The binder covered a surface of the Peptidase M15A C-terminal domain-containing protein from Pseudomonadota made up of several strands, their neighboring loops and a short stretch of helix.

Target sequence: MKNFCDGKLPNCISAHFNLEELTKTNTGVFNTPKDPKVISNLRRAAENILEPVRKHFNRRVIIHSAYRSPAVNRAVGGSNNSQHSKGEAVDFRVEGHTVHEVANWIKENLSFDQLILEHYLPDSPQSGWVHCSYSFNNRGSVLTKFKGSQIYHPGILLAPPQRAAK

Starting design, a minibinder of 66 residues: QSPAELRYRIMMLRMMMMPVKKKIMAAKKALKADPKNAKELKDKIEDLEFQYQYLKGKLEDALSQQ

Computed backbone of the complex, before any changes:
């Protein structure tokens, strides 16, 4: 279990998530937020998405990407208006749980702006990640994007609609 | 997105993946050399492997758009 944030870690964002992990790329690319609104948005996402997920599953939450600077966002193909560049979105998984299971729990239990089961392979439950955003005006949008496809399907799906039998 | 922007994204994703791969290799070597601290090293390796797969997923998407 990850250490409780007790004010000793730089820039505690929430009880169990700090700025370092919400900005870490592991790539050496500079990714430090300069806008205080980004910090406020990261706190809201951590408190309303990441902390409830951590509490429910009681396992490590592994952050793939949260804040993305313009340079990082461009490199990964994010849109110019990406919620990651505003600090509103997180891409993550939960140790020991499938990404479909986590995404479905979020859909049923939390308020959010956008939830995507992203880059998912039905035959590989450890594939993909959960993308979730929290904003001032939450839309509650729910999508699945399967690996190898550019199509976003409504809902949290176990298989593509046309390919479920295979 | 323009062809030039797509080529830039592919190049950058490959460059971003290299340091992550290097860190994975170093952590696996450290684990082999000092198995007494295995939990921390195994967690680090797992986190790095997931980061590598995240970037690889983005790279695969970009390559499919060429």
């Amino acid at each position: 279990m990850k250490n409780f944030c007790d004010g000793k870690l730089p820039n505690c964002i929430s009880a169990h998530f700090n700025l370092e992990e919400l900005t870490k790329t592991n790539t050496g690319v500079f990714n430090t937020p300069k806008d205080p609104k980004v910090i406020s948005n990261l706190r809201r996402a951590a408190e309303n998405i990441l902390e409830p997920v951590r509490k429910h599953f009681n396992r490590r939450v592994i952050i793939h990407s949260a804040y993305r600077s313009p340079a990082v966002n461009r490199a990964v193909g994010g849109s110019n208006n990406s919620q990651h560049s505003k600090g509103e979105a997180v891409d993550f998984r939960v140790e020991g749980h499938t990404v479909h299971e986590v995404a479905n729990w979020i859909k049923e239990n939390l308020s959010f702006d956008q939830l995507i089961l992203e880059h998912y392979l039905p035959d590989s439950p450890q594939s993909g990640w959960v993308h979730c955003s929290y904003s001032f005006n939450n839309r509650g949008s729910v999508l699945t994007k399967f690996k190898g496809s550019q199509i976003y399907h409504p809902g949290i799906l176990l298989a593509p609609p046309q390919r479920a039998a295979k | 997105q323009s062809p030039a922007e797509l080529r830039y994204r592919i190049m950058m994703l490959r460059m971003m993946m290299m340091p992550v791969k290097k860190k994975i290799m170093a952590a696996k070597k450290a684990l082999k050399a000092d198995p007494k601290n295995a939990k921390e090293l195994k967690d680090k390796i797992e986190d790095l492997e997931f980061q590598y797969q995240y970037l690889k997923g983005k790279l695969e998407d970009a390559l499919s758009q060429q």

The binder's first helix lay against target Asn26, Thr27 and the stretch from Arg74 to Gly77. Its second helix ran from target Arg60, across the strands bearing His64, Asp91, Arg93 and Trp129, to His119, Lys145 and Lys147. All structures and binding outcomes described here were predictions, with no affinity measurements behind them.

The replacement F50H, in the second helix, was predicted to strengthen binding. Binder Phe50 had rested against target Ile62, His64 and Arg93. Histidine gave up the first two but stayed against Arg93 and formed a hydrogen bond with it. A ring able to accept a hydrogen bond may have suited this arginine better than a purely nonpolar one. F50H was carried forward in the best design so far.

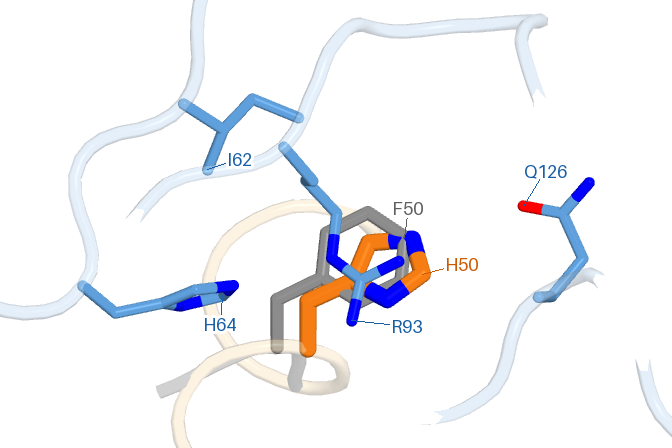
F50H beside target Ile62, His64 and Arg93, with the old side chain in gray, the new one in orange and target residues in blue. In every panel, a dashed line is a polar contact in that particular model; the text counts only contacts that most of the models share.

D43K, earlier in the same helix, gave a design predicted to bind far more weakly. Binder Asp43 had made a salt bridge with target Arg60, although it also sat near the like charge of target Glu95. The variant could not be placed reliably on the target. Lysine might have complemented Glu95, but turning attraction to Arg60 into repulsion probably cost more.

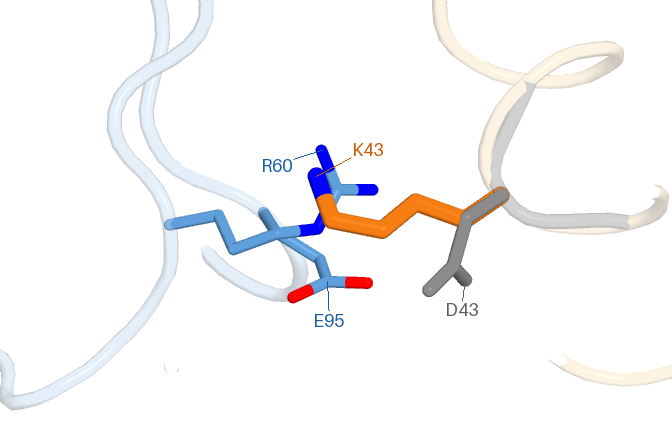
D43K laid onto the earlier design's pose, with target Arg60 and Glu95.

With R9F, in the first helix, the design ranked far worse. Binder Arg9 had lain against target Gly77 in the best design so far, and no dependable binding geometry emerged with phenylalanine. A rigid ring may have fitted poorly where a flexible, charged side chain had been, though that modest contact did not explain so large a loss.

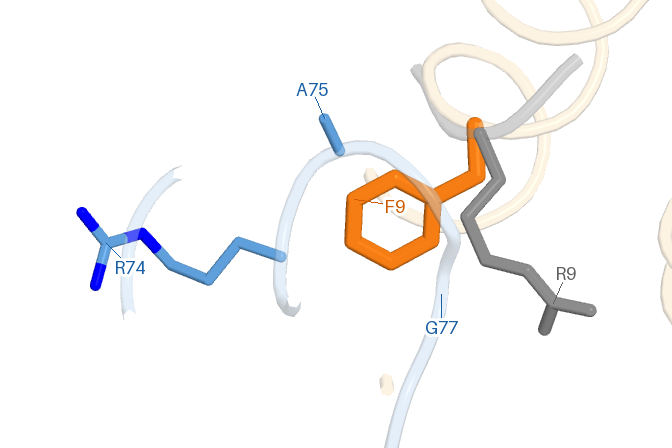
R9F near target Arg74, Ala75 and Gly77.

D61L was predicted to destabilize the complex greatly. Toward the end of the second helix, binder Asp61 had formed a hydrogen bond with target His119 and a salt bridge with target Lys145. Leucine, which can do neither, only grazed target Lys145 and Gln150. Binder Glu60 picked up a hydrogen bond to His119, but this apparently did not compensate.

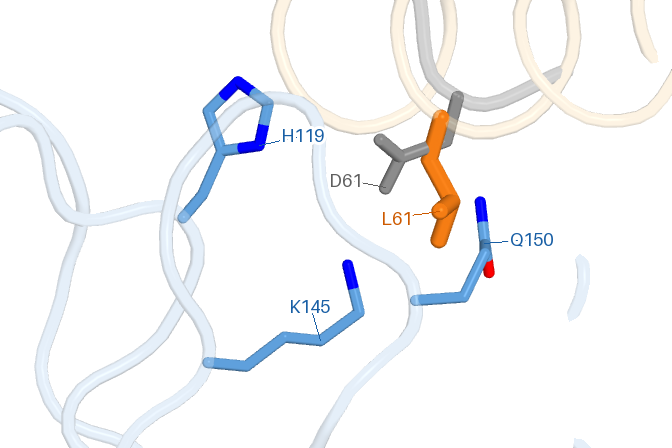
D61L with target His119, Lys145 and Gln150.

R9Y brought a large predicted loss. With tyrosine in place of the binder arginine that had touched target Gly77, the arrangement of the two chains became uncertain. Tyrosine adds a hydroxyl to the ring of phenylalanine, so the result suggested that a polar tip was not enough to make an aromatic side chain acceptable here.

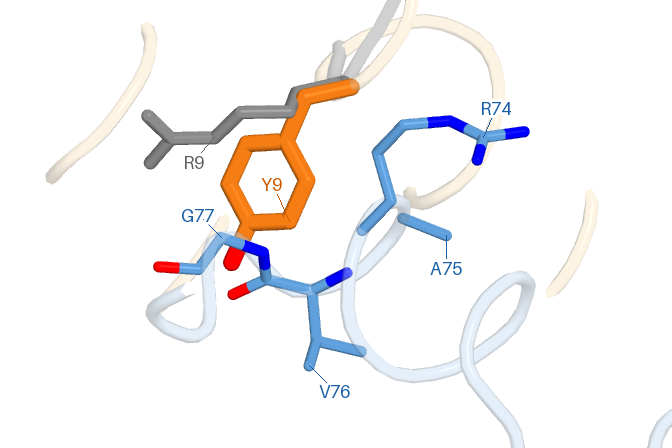
R9Y superimposed on the earlier design's pose, alongside target Arg74 to Gly77.

Q65K, near the binder's C-terminus, left predicted binding essentially unchanged. Glutamine had only brushed target Gln150, and lysine did the same. At this edge of the interface, one long polar side chain could apparently stand in for another despite the added charge. The replacement was not kept.

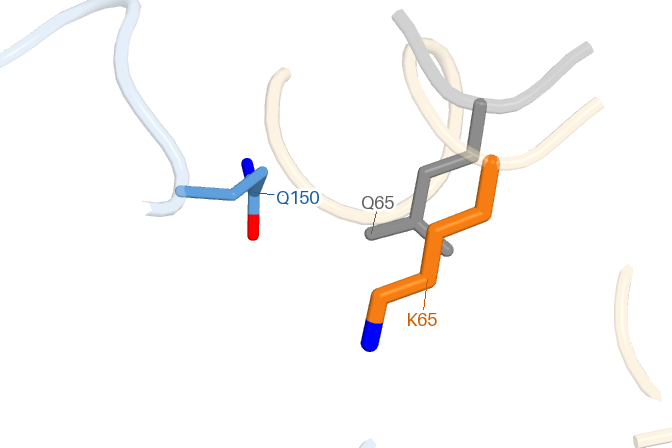
Q65K next to target Gln150.

H50S was predicted to weaken binding sharply. Binder His50 had both leaned on target Arg93 and hydrogen-bonded to it, whereas the serine design had no well-defined bound position. Serine can also accept a hydrogen bond, but it was probably too short to reach the arginine, and it offered no ring surface to lie against it. Polarity alone did not appear sufficient at this position.

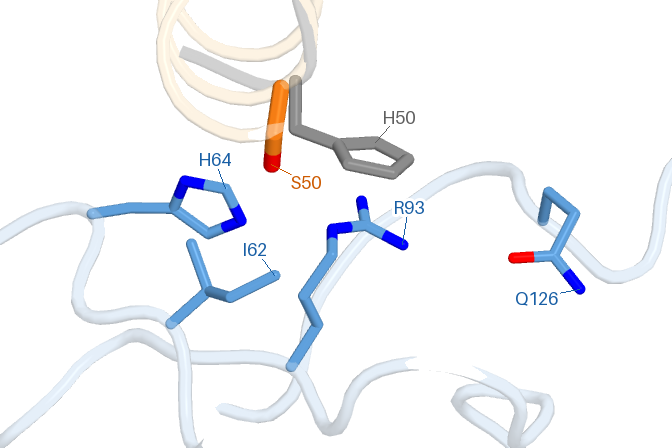
H50S laid onto the earlier design's pose, with target Ile62, His64 and Arg93.

The design carrying E60Q ranked far below the best design so far. Binder Glu60, in the second helix, had formed a salt bridge with Lys147 in a target loop, and with glutamine the complex could not be modelled with confidence. Because glutamine has nearly the size and shape of glutamate, the missing negative charge was the likeliest cause.

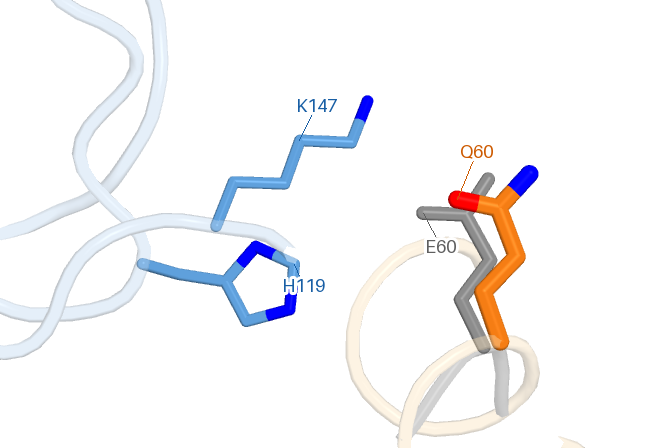
E60Q overlaid on the earlier design's pose, near target His119 and Lys147.

For R9T, the prediction was much weaker binding. Threonine replaced the binder arginine beside target Gly77, and no trustworthy placement resulted. A small polar residue had now fared as poorly as the aromatic ones, so bulk could not be the common explanation. Arginine's reach or charge may have mattered, but its contacts did not show how.

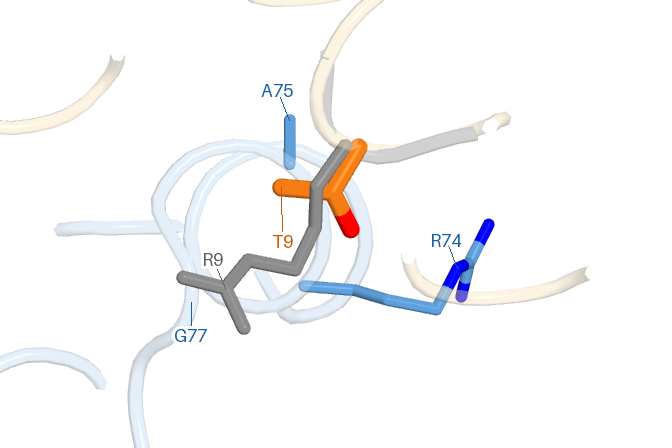
R9T set onto the earlier design's pose, with target Arg74, Ala75 and Gly77.

D61Q was predicted to destabilize the complex severely. It removed the binder carboxylate that had engaged target His119 and Lys145, and left the binding mode unresolved. Unlike leucine, glutamine can form hydrogen bonds, yet it also ranked far worse. Both are neutral, which pointed to the salt bridge with Lys145 as important, although aspartate's compact shape may also have contributed.

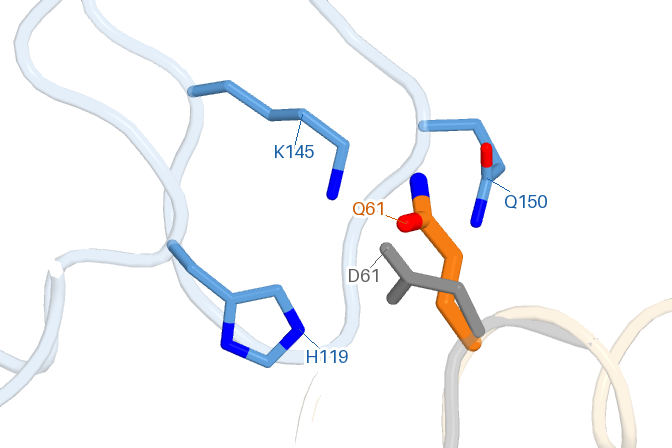
D61Q laid onto the earlier design's pose, beside target His119, Lys145 and Gln150.

A large predicted loss followed G57E. Binder Gly57, in the second helix, had come close enough to target His119 to form a hydrogen bond through its backbone. The glutamate design found no convincing position on the target. Glutamate generally favors a helix more than glycine does, so the likelier problem was space: a side chain here may have blocked the close approach of the two proteins.

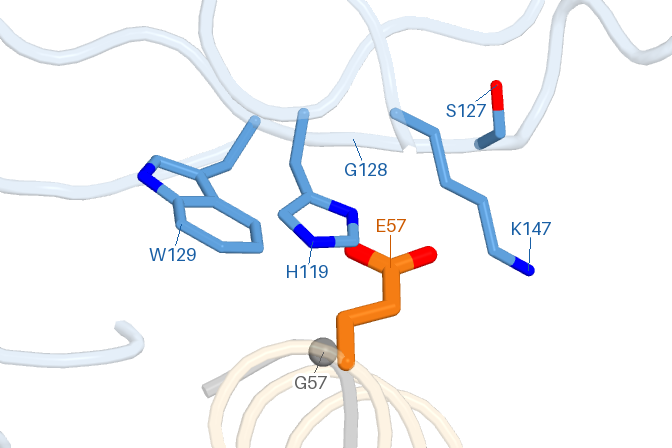
G57E superimposed on the earlier design's pose, among target His119, Ser127, Gly128, Trp129 and Lys147.

With Y54T, the design was predicted to bind far more weakly. Binder Tyr54 had nestled against target His64, Ser65, Asp91 and Trp129, and had hydrogen-bonded to target Arg68 and Asp91. No reliable complex was obtained with threonine. Although it retains a hydroxyl, it probably could neither cover the same strand surface nor carry that group far enough to meet the two charged partners.

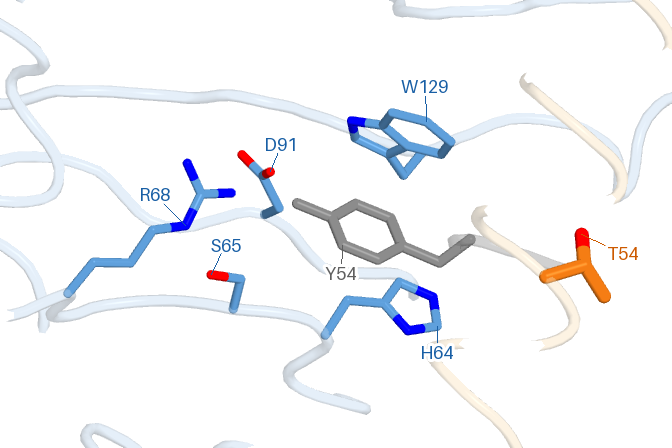
Y54T with target His64, Ser65, Arg68, Asp91 and Trp129.

D47S ranked far worse than the best design so far. Binder Asp47, one helical turn from Asp43, had formed a salt bridge with target Arg60 and rested on target Ile62. Where the serine design would sit remained uncertain. Binder Asp43 and Glu46 were still available to pair with Arg60, which suggested that neighboring acids could not make up for this one.

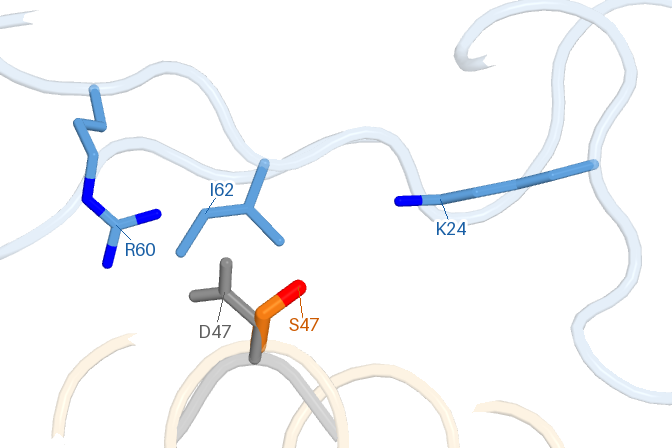
D47S overlaid on the earlier design's pose, with target Lys24, Arg60 and Ile62.

P19N, in the first helix, gave a design predicted to bind more tightly. Binder Pro19 had lain against target Thr27, whereas asparagine formed a hydrogen bond to the backbone of target Asn26. Elsewhere along the helix, binder Tyr8 gained contact with target Ala75, and binder Met15 with target Thr27. Proline interrupts a helix's backbone hydrogen bonding, so its removal may have let the helix settle better against the target, an effect that could not be separated from that of the new bond. P19N was carried forward together with F50H.

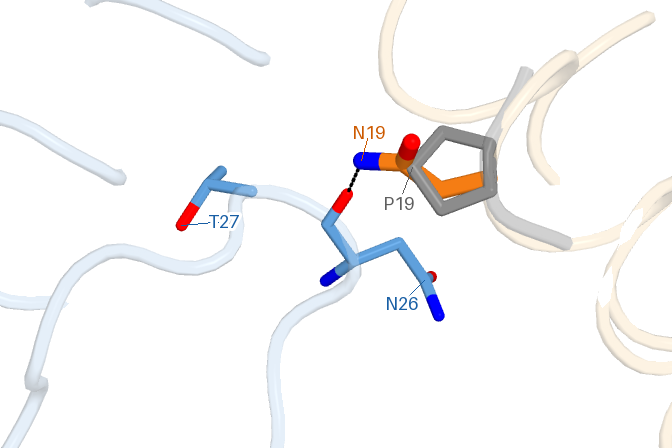
P19N beside target Asn26 and Thr27.

E60N was predicted to weaken binding greatly. It took away the binder charge that had paired with target Lys147, and the model gave no clear bound arrangement. Asparagine is shorter than glutamate as well as neutral, but the longer glutamine had also produced a large loss, so charge remained the simplest explanation for both.

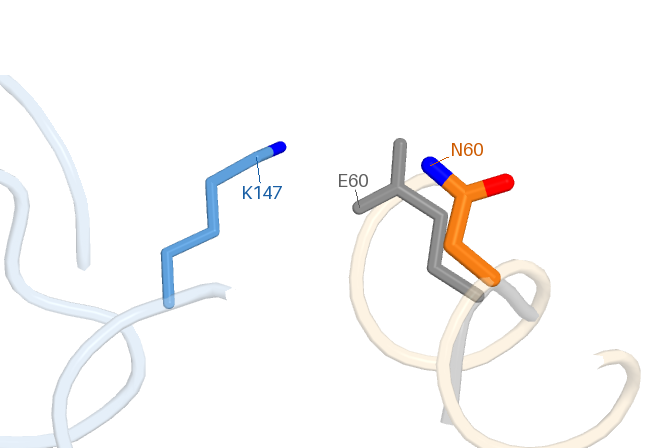
E60N laid onto the earlier design's pose, next to target Lys147.

Q1D made no appreciable difference to the ranking. Neither residue held a lasting contact with the target from the binder's N-terminal loop. Hydrogen bonds appeared between binder Arg9 and the backbone of target Arg74, and between binder Ser64 and target Gln150, while the bond from binder Asn19 to target Asn26 disappeared. These shifts may have offset one another or simply reflected variation between models. Gln1 was retained.

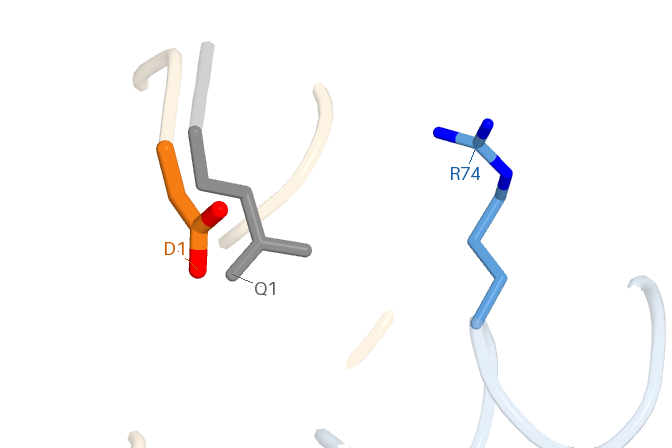
Q1D shown with target Arg74.

Q51E, in the second helix, was predicted to bind about as tightly as the best design so far. Binder Gln51 had hydrogen-bonded to target Asn26 and His64, and glutamate kept both partners, though it lost the packing on His64 and the bond to its backbone. Binder Lys58 gained contact with target Val76, and binder Asp61 a hydrogen bond to target Gln150. In the first helix, Met15, Met16 and Asn19 lost their contacts with target Thr27, Ala75 and Asn26, respectively. The similar length and hydrogen-bonding ability of the two side chains may explain the even result. Q51E was not carried forward.

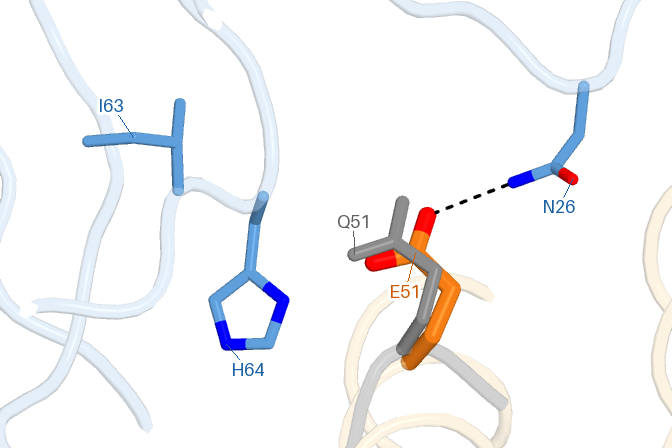
Q51E with target Asn26, Ile63 and His64.

The best design overall carried F50H/P19N. It ranked far better than the starting design, and its interface was predicted with confidence.

Final sequence: QSPAELRYRIMMLRMMMMNVKKKIMAAKKALKADPKNAKELKDKIEDLEHQYQYLKGKLEDALSQQ

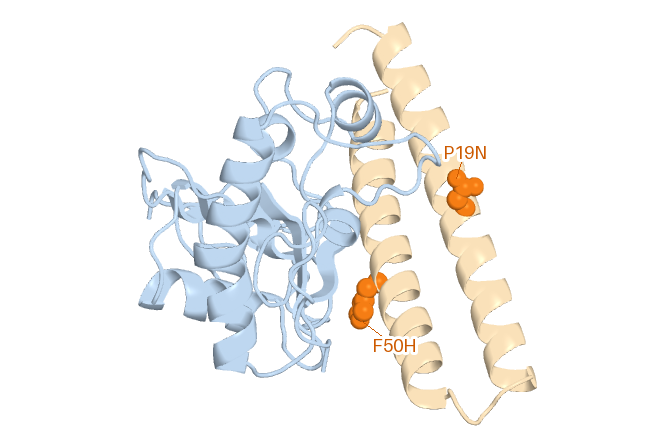
The whole final complex, with the target in pale blue, the binder in pale orange and the side chains changed by F50H/P19N as orange spheres.

Taken together, the predictions favored a binder whose second helix met the target's positive charges with acidic side chains: Asp43 and Asp47 at target Arg60, Glu60 at target Lys147, and Asp61 at target Lys145 and His119. Between these groups, they favored tyrosine at binder position 54 to cover the strands and reach target Arg68 and Asp91, glycine at 57 for a close approach to target His119, and histidine over phenylalanine or serine at 50, opposite target Arg93. Either glutamine or glutamate served at 51. On the first helix, they preferred arginine at 9 and asparagine over proline at 19, beside target Asn26 and Thr27, while the replacements at peripheral positions 1 and 65 mattered little. The predictions argued against neutralizing or reversing those acidic residues, shrinking the rings at 50 and 54, putting glutamate at 57, or exchanging Arg9 for phenylalanine, tyrosine or threonine.